# Replacements in a minibinder against an Actinomycetes RusA endonuclease

A phenylalanine juts from a helix at the centre of this site, with small side chains beside it and positively charged residues toward either end. The target is a RusA family crossover junction endodeoxyribonuclease from Actinomycetes, and the binder is a helical protein of 69 residues. All structures and effects below come from computational prediction, and real binding may differ.

Target sequence: MASVSALPKSITVWVPGRPETQGSTRCFTPQGSRKPVIVHDNRRLEAWRTAVTFVVKHAAHKVRWDTPLDEPVEVVAEFYLQPPKRPRFELPAVKPDLDKLQRAIGDALGNGILKDDSRIVHWDVWKRYGTEPGVKLTLTRLTQKGANE

Starting binder: QEEEDEEEEEEFEEQLRLFIQMIRMLEEVDEEEADELAREIRELYRLAEENPREFFRRAREVIRRFRRR

The two are predicted to dock like this:
């Protein structure tokens, strides 16, 4: 038996709130000893990421995961956006961009939940309309059962 | 036991609701207030696990201070 009362391999959470986007080029200016950019317009993004981290960390704590996780993981993220009065399509083919929403989640998970977001080896992401904005996240540990725990 | 787990979960959900409210308020305040509110949100995140009573006291004060009529 790899473990007698195995810890859950997955946690699923709901994070309410309008999902925010993160631009990849703003976070990294490696030659930028000259201030990579003090971007004051990202206050909502920072607060959103903090809410994501807060919710996921809580769920991981309840199932007694030893964070930060240093192992391969999968993330399933389903973003729910509020529809406009007259949406052009059933699915939100509009801003915000899905890849930027995804990146904000990766950065949030790299803040104390995962040792680094490079541990994410698989993403499954959707952007949908919903009556309440938020994101449904499932984080799954991919370490084989029977590994040294 | 189960009651303590339910109380802990209710506390977490209330903390989260307050965080989401403050995030929405960031859209309603001016630039100087937004900087201050963002710092308060960061500090409250630190307090949420370590000192829930102080979290709630301070979060309610922050909301009152920055709420628009």
């Amino acid at each position: 038996m790899a473990s007698v009362s195995a810890l859950p391999k997955s946690i699923t959470v709901w994070v309410p709130g309008r999902p925010e986007t993160q631009g990849s080029t703003r976070c990294f200016t490696p030659q930028g000893s000259r201030k990579p950019v003090i971007v004051h317009d990202n206050r909502r993004l920072e607060a959103w990421r903090t809410a994501v981290t807060f919710v996921v960390k809580h769920a991981a704590h309840k199932v007694r995961w030893d964070t930060p996780l240093d192992e391969p993981v999968e993330v399933v993220a389903e973003f729910y956006l509020q529809p406009p009065k007259r949406p052009r399509f059933e699915l939100p083919a509009v801003k915000p961009d899905l890849d930027k929403l995804q990146r904000a989640i990766g950065d949030a998970l790299g803040n104390g939940i995962l040792k680094d977001d490079s541990r994410i080896v698989h993403w499954d992401v959707w952007k949908r309309y919903g009556t309440e904005p938020g994101v449904k996240l499932t984080l799954t540990r991919l370490t084989q059962k029977g590994a040294n725990e | 036991q189960e009651e303590e787990d339910e109380e802990e979960e209710e506390e977490f959900e209330e903390q989260l609701r307050l965080f989401i409210q403050m995030i929405r308020m960031l859209e309603e305040v001016d630039e100087e207030e937004a900087d201050e509110l963002a710092r308060e949100i960061r500090e409250l995140y630190r307090l949420a696990e370590e000192n829930p009573r102080e979290f709630f006291r301070r979060a309610r004060e922050v909301i009152r201070r920055f709420r628009r009529r």

That central residue is the target's Phe54. The binder surrounds it with Phe12, Gln15, Leu16 and Phe19 from helix 1, and Tyr45 and Ala48 from helix 2. Acidic binder residues meet the target's Lys62 at one end and its Arg18 and Arg43 at the other. Each candidate is built on and compared with the template, the best design so far.

## L16M and F19L

Together, L16M and F19L are expected to reduce affinity sharply. In helix 1, Leu16 rests against the target's Pro16, Phe54 and Val55, whereas methionine lets go of Pro16. Leu19 still meets Phe54, and the binder's Tyr45 gains the target's Ala51. Branched leucine may fill the hollow at 16 better than flexible methionine, though neither replacement is tested alone.

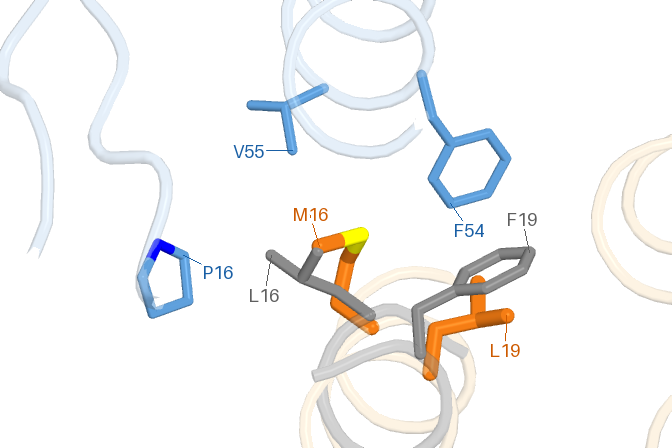
L16M and F19L beside target Pro16, Phe54 and Val55, with old side chains gray, new ones orange and target residues blue. The close-ups each come from a single predicted structure, whose polar contacts are dashed; the discussion ignores those that don't recur across predictions.

## E9D and F19L

With E9D and F19L, predicted affinity is about the same, and the template stays. The shorter Asp9 keeps the salt bridge to the target's Lys62 but loses the hydrogen bond to His58. Leu19 touches Phe54, while the binder's Tyr45 gains a hydrogen bond to the backbone of target Ala51. Leucine seems tolerable at 19, which casts suspicion on L16M in the previous candidate.

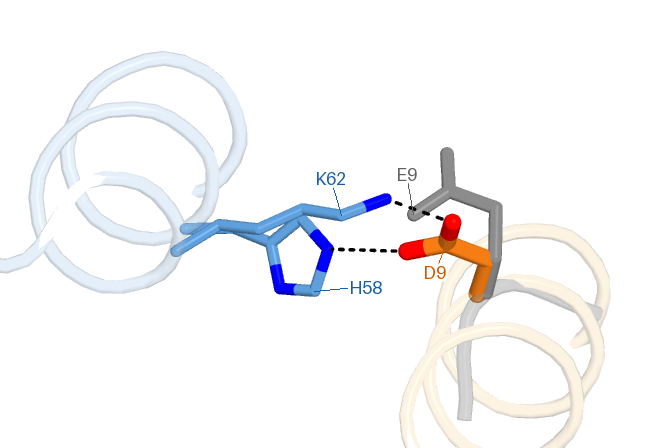
E9D with target His58 and Lys62.

## F19M, I20W and A34Q

A large drop in affinity is expected from F19M, I20W and A34Q. In the template, these positions touch the target's Phe54, Pro16 and Arg43, respectively. The candidate cannot be placed reliably, so its contacts are unknown. Tryptophan and glutamine add bulk and might crowd the interface.

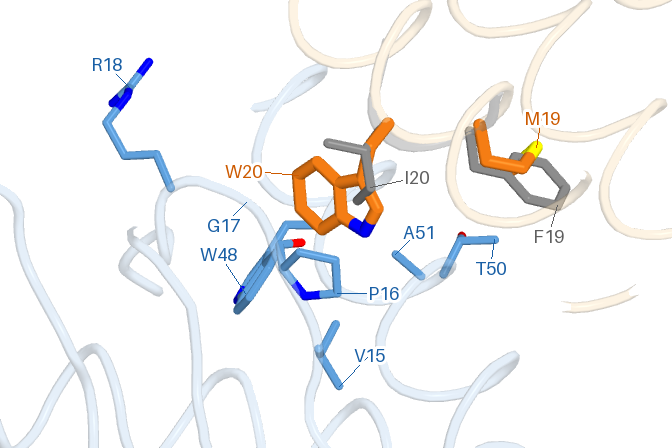
I20W and F19M, overlaid on the template's pose, near target Pro16, Trp48, Thr50 and Ala51.

## E27P and R39D

E27P with R39D is expected to reduce affinity greatly. Glu27, late in helix 1, forms a salt bridge with the target's Arg18 and leans on Arg44, while Arg39 in helix 2 has no lasting partner. No dependable binding mode emerges. Proline lacks the backbone NH that a helix needs, so local distortion is a plausible cause.

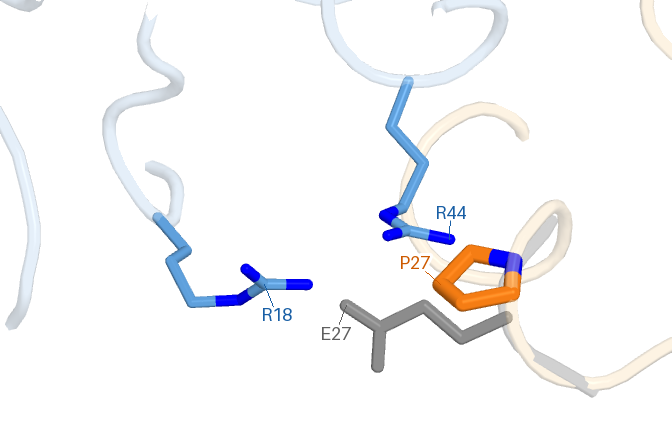
E27P, overlaid on the template's pose, with target Arg18 and Arg44.

## L16V and R42H

Predicted affinity falls steeply with L16V and R42H, and the candidate's placement is uncertain. Valine has less reach than leucine toward the target's Pro16, Phe54 and Val55. In helix 2, histidine is shorter than Arg42 and mostly neutral, a poor substitute in the salt bridge to target Glu46. Either could be responsible.

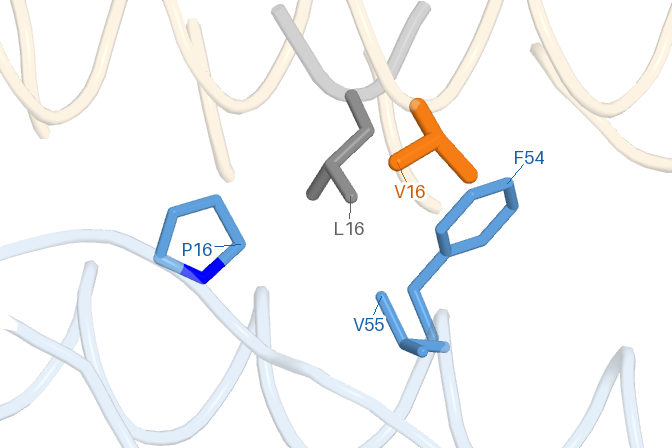
L16V with target Pro16, Phe54 and Val55.

## I23G and R42E

The pair I23G and R42E is expected to weaken binding severely. Glycine removes the contact that Ile23 makes with the target's Ala47, and Glu42 puts a negative charge beside target Glu46 in place of a salt bridge. The binder's Glu31 and Ala34 lose Arg43, and Leu16 loses Pro16. A gap and a repulsion probably outweigh a new backbone hydrogen bond from binder Leu26 to Arg44.

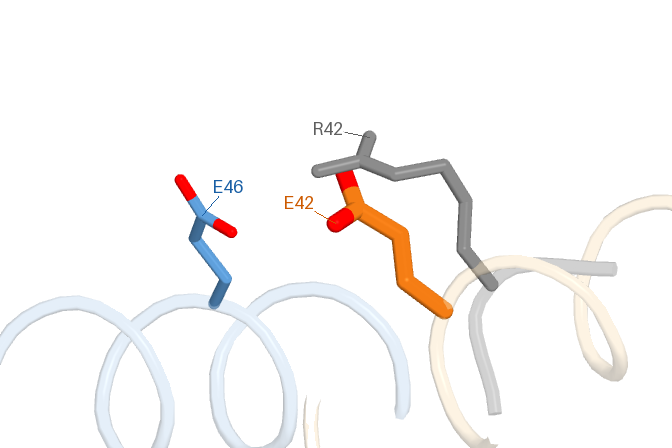
R42E facing target Glu46.

## F12L, E27S and D35M

For F12L, E27S and D35M, the expected reduction in affinity is large. The binder shifts, and Leu12 reaches only the target's His61, where phenylalanine covered Phe54, Val55 and His58. Ser27 merely grazes Gly17 and Arg18, and Met35 touches Arg43 without the former salt bridge. The binder's Glu13 takes over Lys62 from Glu9. Lost aromatic coverage and lost charge pairs may both matter.

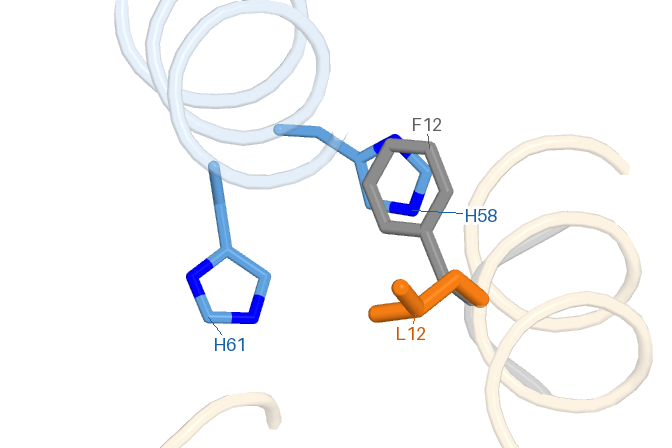
F12L near target His58 and His61, with the template overlaid on the new pose.

## F19L and A48M

Combining F19L with A48M is expected to reduce affinity heavily, and the docking becomes unreliable. Both positions border the target's Phe54 in the template. Since Leu19 was tolerated alongside E9D, the likelier problem is methionine at 48, where alanine may leave just enough room for the target's ring.

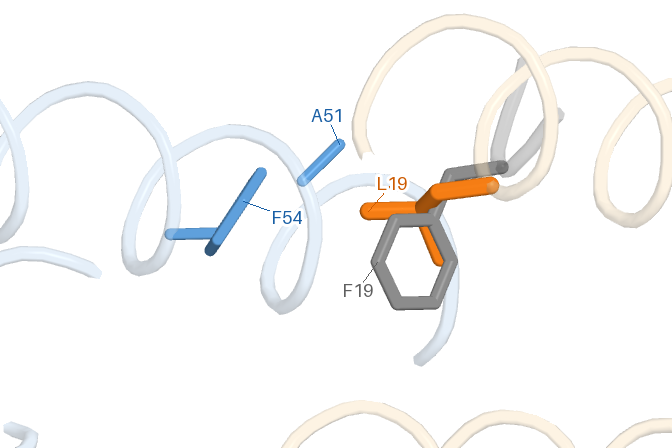
F19L with target Ala51 and Phe54.

## Q15L, A34Q and Y45M

Much weaker binding is predicted for Q15L, A34Q and Y45M. In the template, Gln15 flanks the target's Phe54, Ala34 sits against Arg43, and Tyr45 spreads over Thr50, Thr53 and Phe54. Methionine lacks that broad, flat surface, but with no trustworthy arrangement to inspect, the cause stays open.

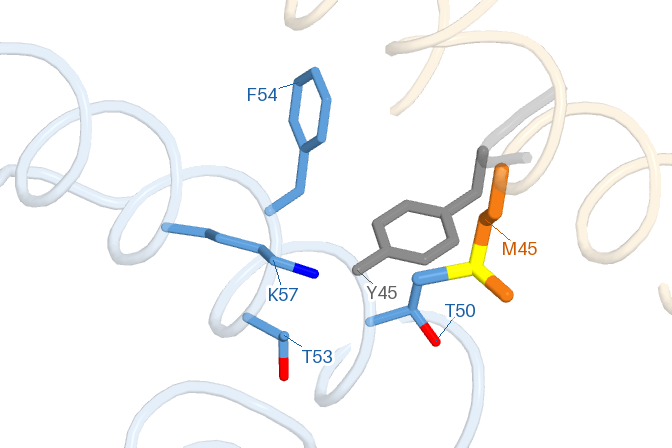
Y45M with target Thr50, Thr53, Phe54 and Lys57.

## F19S and A48I

F19S and A48I bring a major expected loss of affinity, with no convincing placement. Serine removes nonpolar surface from one side of the target's Phe54, while isoleucine adds branched bulk on another. As with A48M, crowding at 48 is a reasonable guess.

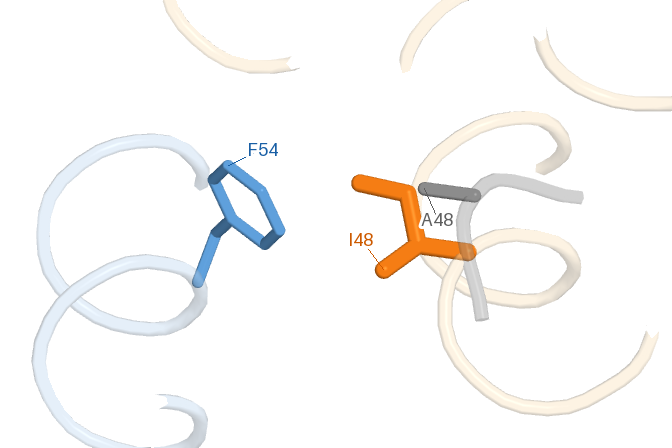
A48I beside target Phe54.

## E13D and E27I

E13D with E27I is expected to enhance affinity, and this candidate becomes the template. Glu13 in helix 1 had no stable partner, but in a shifted pose Asp13 hydrogen-bonds to the target's His58 and pairs with Lys62. Ile27 gives up the Arg18 salt bridge and settles against the target's loop residues Gly17 and Pro133. It also removes an acid that lay near target Glu20.

The binder's Phe12 trades Val55 for His61, Leu16 gains His58, and Phe19 gains Thr50, while Glu9 releases His58 and Gln15 draws back from Phe54. A nonpolar side chain may suit the loops better than a charge, though the credit cannot be divided between the replacements.

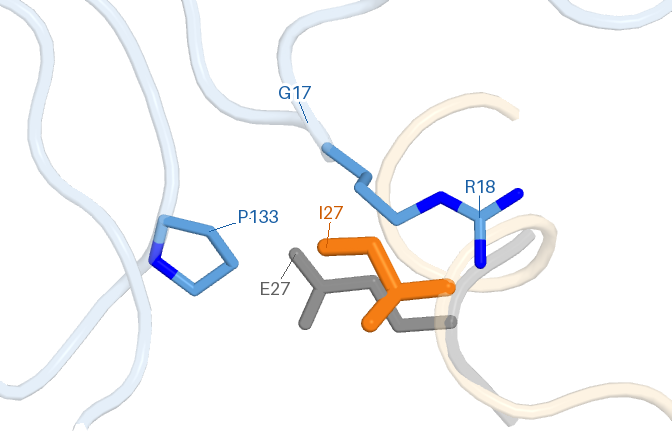
E27I near target Gly17, Arg18 and Pro133, with the previous template overlaid on the new pose.

## F12Q, D13S and Q15F

Against the new template, F12Q, D13S and Q15F are expected to reduce affinity drastically. The binding mode is unresolved. Glutamine removes the ring lying against the target's Phe54, His58 and His61, and serine cannot form the salt bridge to Lys62. A ring at 15, a position that only brushes Phe54, apparently does not compensate.

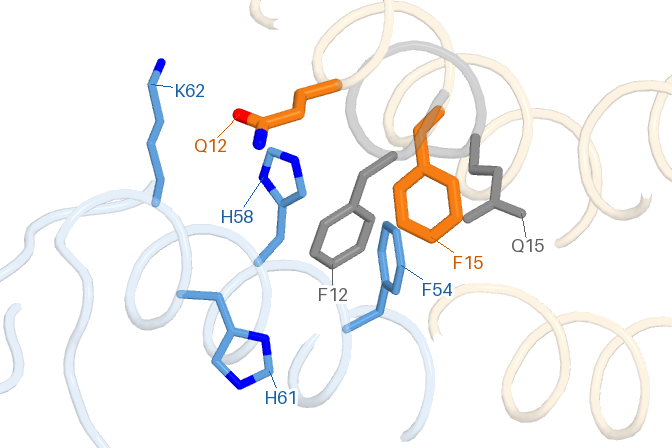
F12Q and Q15F with target Phe54, His58, His61 and Lys62.

## L16Y and F19M

Affinity is expected to drop substantially with L16Y and F19M. Tyr16 touches the same target residues as leucine: Phe54, Val55 and His58. Met19 keeps Phe54 but leaves Thr50 and Ala51, and the binder's Ile20 loses Val55. The contacts do not clearly explain so large a loss, though tyrosine may be too bulky for this spot.

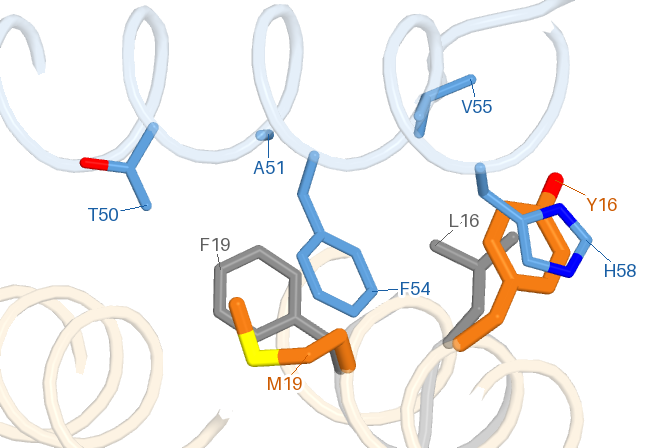
L16Y and F19M with target Thr50, Ala51, Phe54, Val55 and His58.

## E9N, F19Y and R39H

The replacements E9N, F19Y and R39H are expected to reduce affinity by a wide margin. Neutral Asn9 forfeits a hydrogen bond to the target's His61 and the salt bridge to Lys62. Tyr19 keeps Thr50, Ala51 and Phe54, but the binder's Leu16 loses Phe54, perhaps because the added hydroxyl disturbs the fit. His39 eases a like-charge approach to target Arg43, and binder Asp5 pairs with Arg64, evidently without making up the difference.

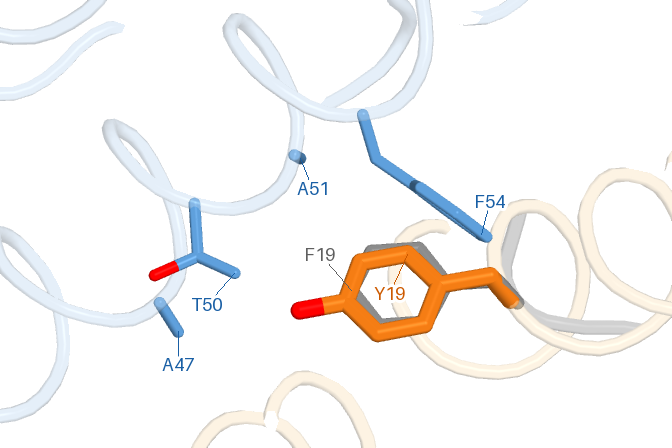
F19Y with target Ala47, Thr50, Ala51 and Phe54.

## F19M, D35G and E49D

Enhanced affinity is expected from F19M, D35G and E49D, which are carried forward as the template. Met19 keeps the target's Phe54 while releasing Thr50 and Ala51. In helix 2, Gly35 surrenders the salt bridge to Arg43, and position 49 has no steady partner before or after.

The gains lie elsewhere: the binder's Phe12 reaches Lys57, Gln15 returns to Phe54, and Ile23 meets Trp48, although Ile20 loses Val55. Smaller side chains may let the helices settle closer, but no single replacement can be credited. Methionine is thus acceptable at 19, which points toward its companions in the earlier losses.

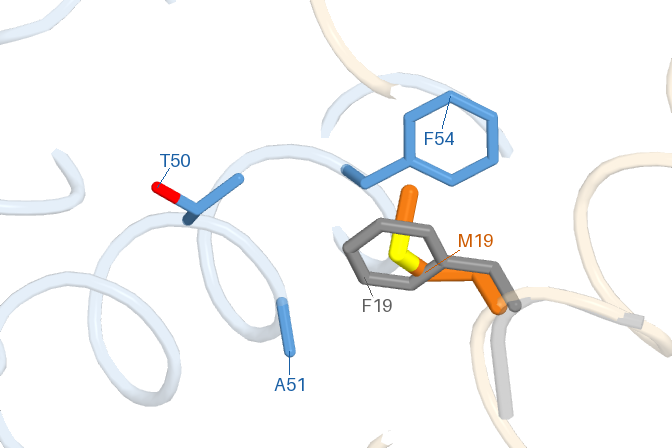
F19M with target Thr50, Ala51 and Phe54.

## R24L, V29Q and R42I

R24L, V29Q and R42I are expected to reduce affinity profoundly, and no credible complex forms in the model. In the template, Arg24 of helix 1 lies on the target's Pro16 and pairs with Glu132, while Arg42 pairs with Glu46. Nonpolar replacements can make neither salt bridge, a likely cost. Val29, in the binder's loop, hydrogen-bonds to target Arg44 through its backbone, so glutamine's effect is harder to judge.

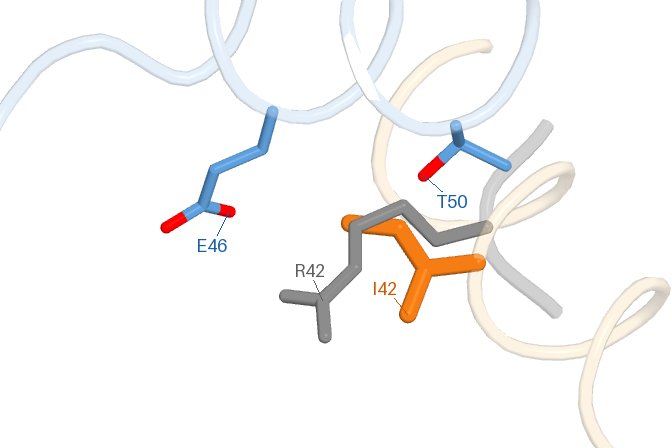
R42I, overlaid on the template's pose, with target Glu46 and Thr50.

## What the predictions favor

The best design carries E13D, F19M, E27I, D35G and E49D. It has a confidently modelled interface and is expected to bind more tightly than the starting binder.

Final binder: QEEEDEEEEEEFDEQLRLMIQMIRMLIEVDEEEAGELAREIRELYRLADENPREFFRRAREVIRRFRRR

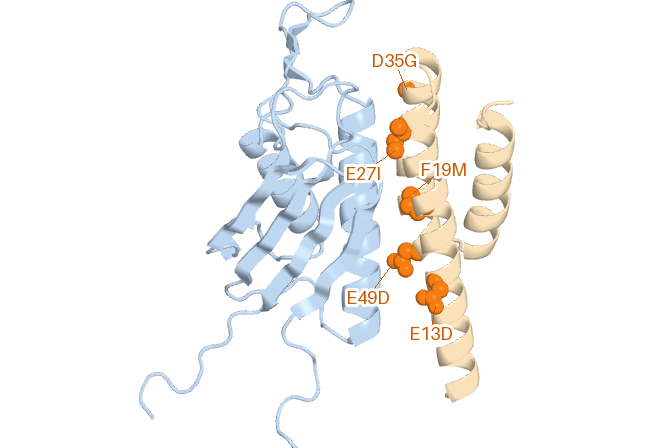
The final complex, with the target pale blue, the binder pale orange and side chains that differ from the start as orange spheres.

Every candidate combines replacements, so these preferences are inferences. The predictions favor a close, largely nonpolar collar around the target's Phe54: aromatic rings at binder positions 12 and 45, leucine at 16, a small alanine at 48, and methionine, phenylalanine or leucine at 19. Farther along, Ile20 covers the target's Pro16, Ile23 covers Ala47, Trp48 and Ala51, and Ile27 lies against Gly17.

Around that core, the predictions favor acids at binder positions 9 and 13 for the target's Lys62 and nearby histidines, and arginines at 24 and 42 for its Glu132 and Glu46. The target's Arg44 is held by the binder's Glu31 and the backbone of Leu26 and Val29. Salt bridges from positions 27 and 35 appear dispensable.

The changes to avoid are those that accompany large predicted losses: reshaping Leu16, enlarging Ala34 or Ala48, putting a bulky ring at 20, removing the rings at 12 or 45, placing glycine at 23 or proline at 27, and taking away the positive charge that faces the target's Glu46.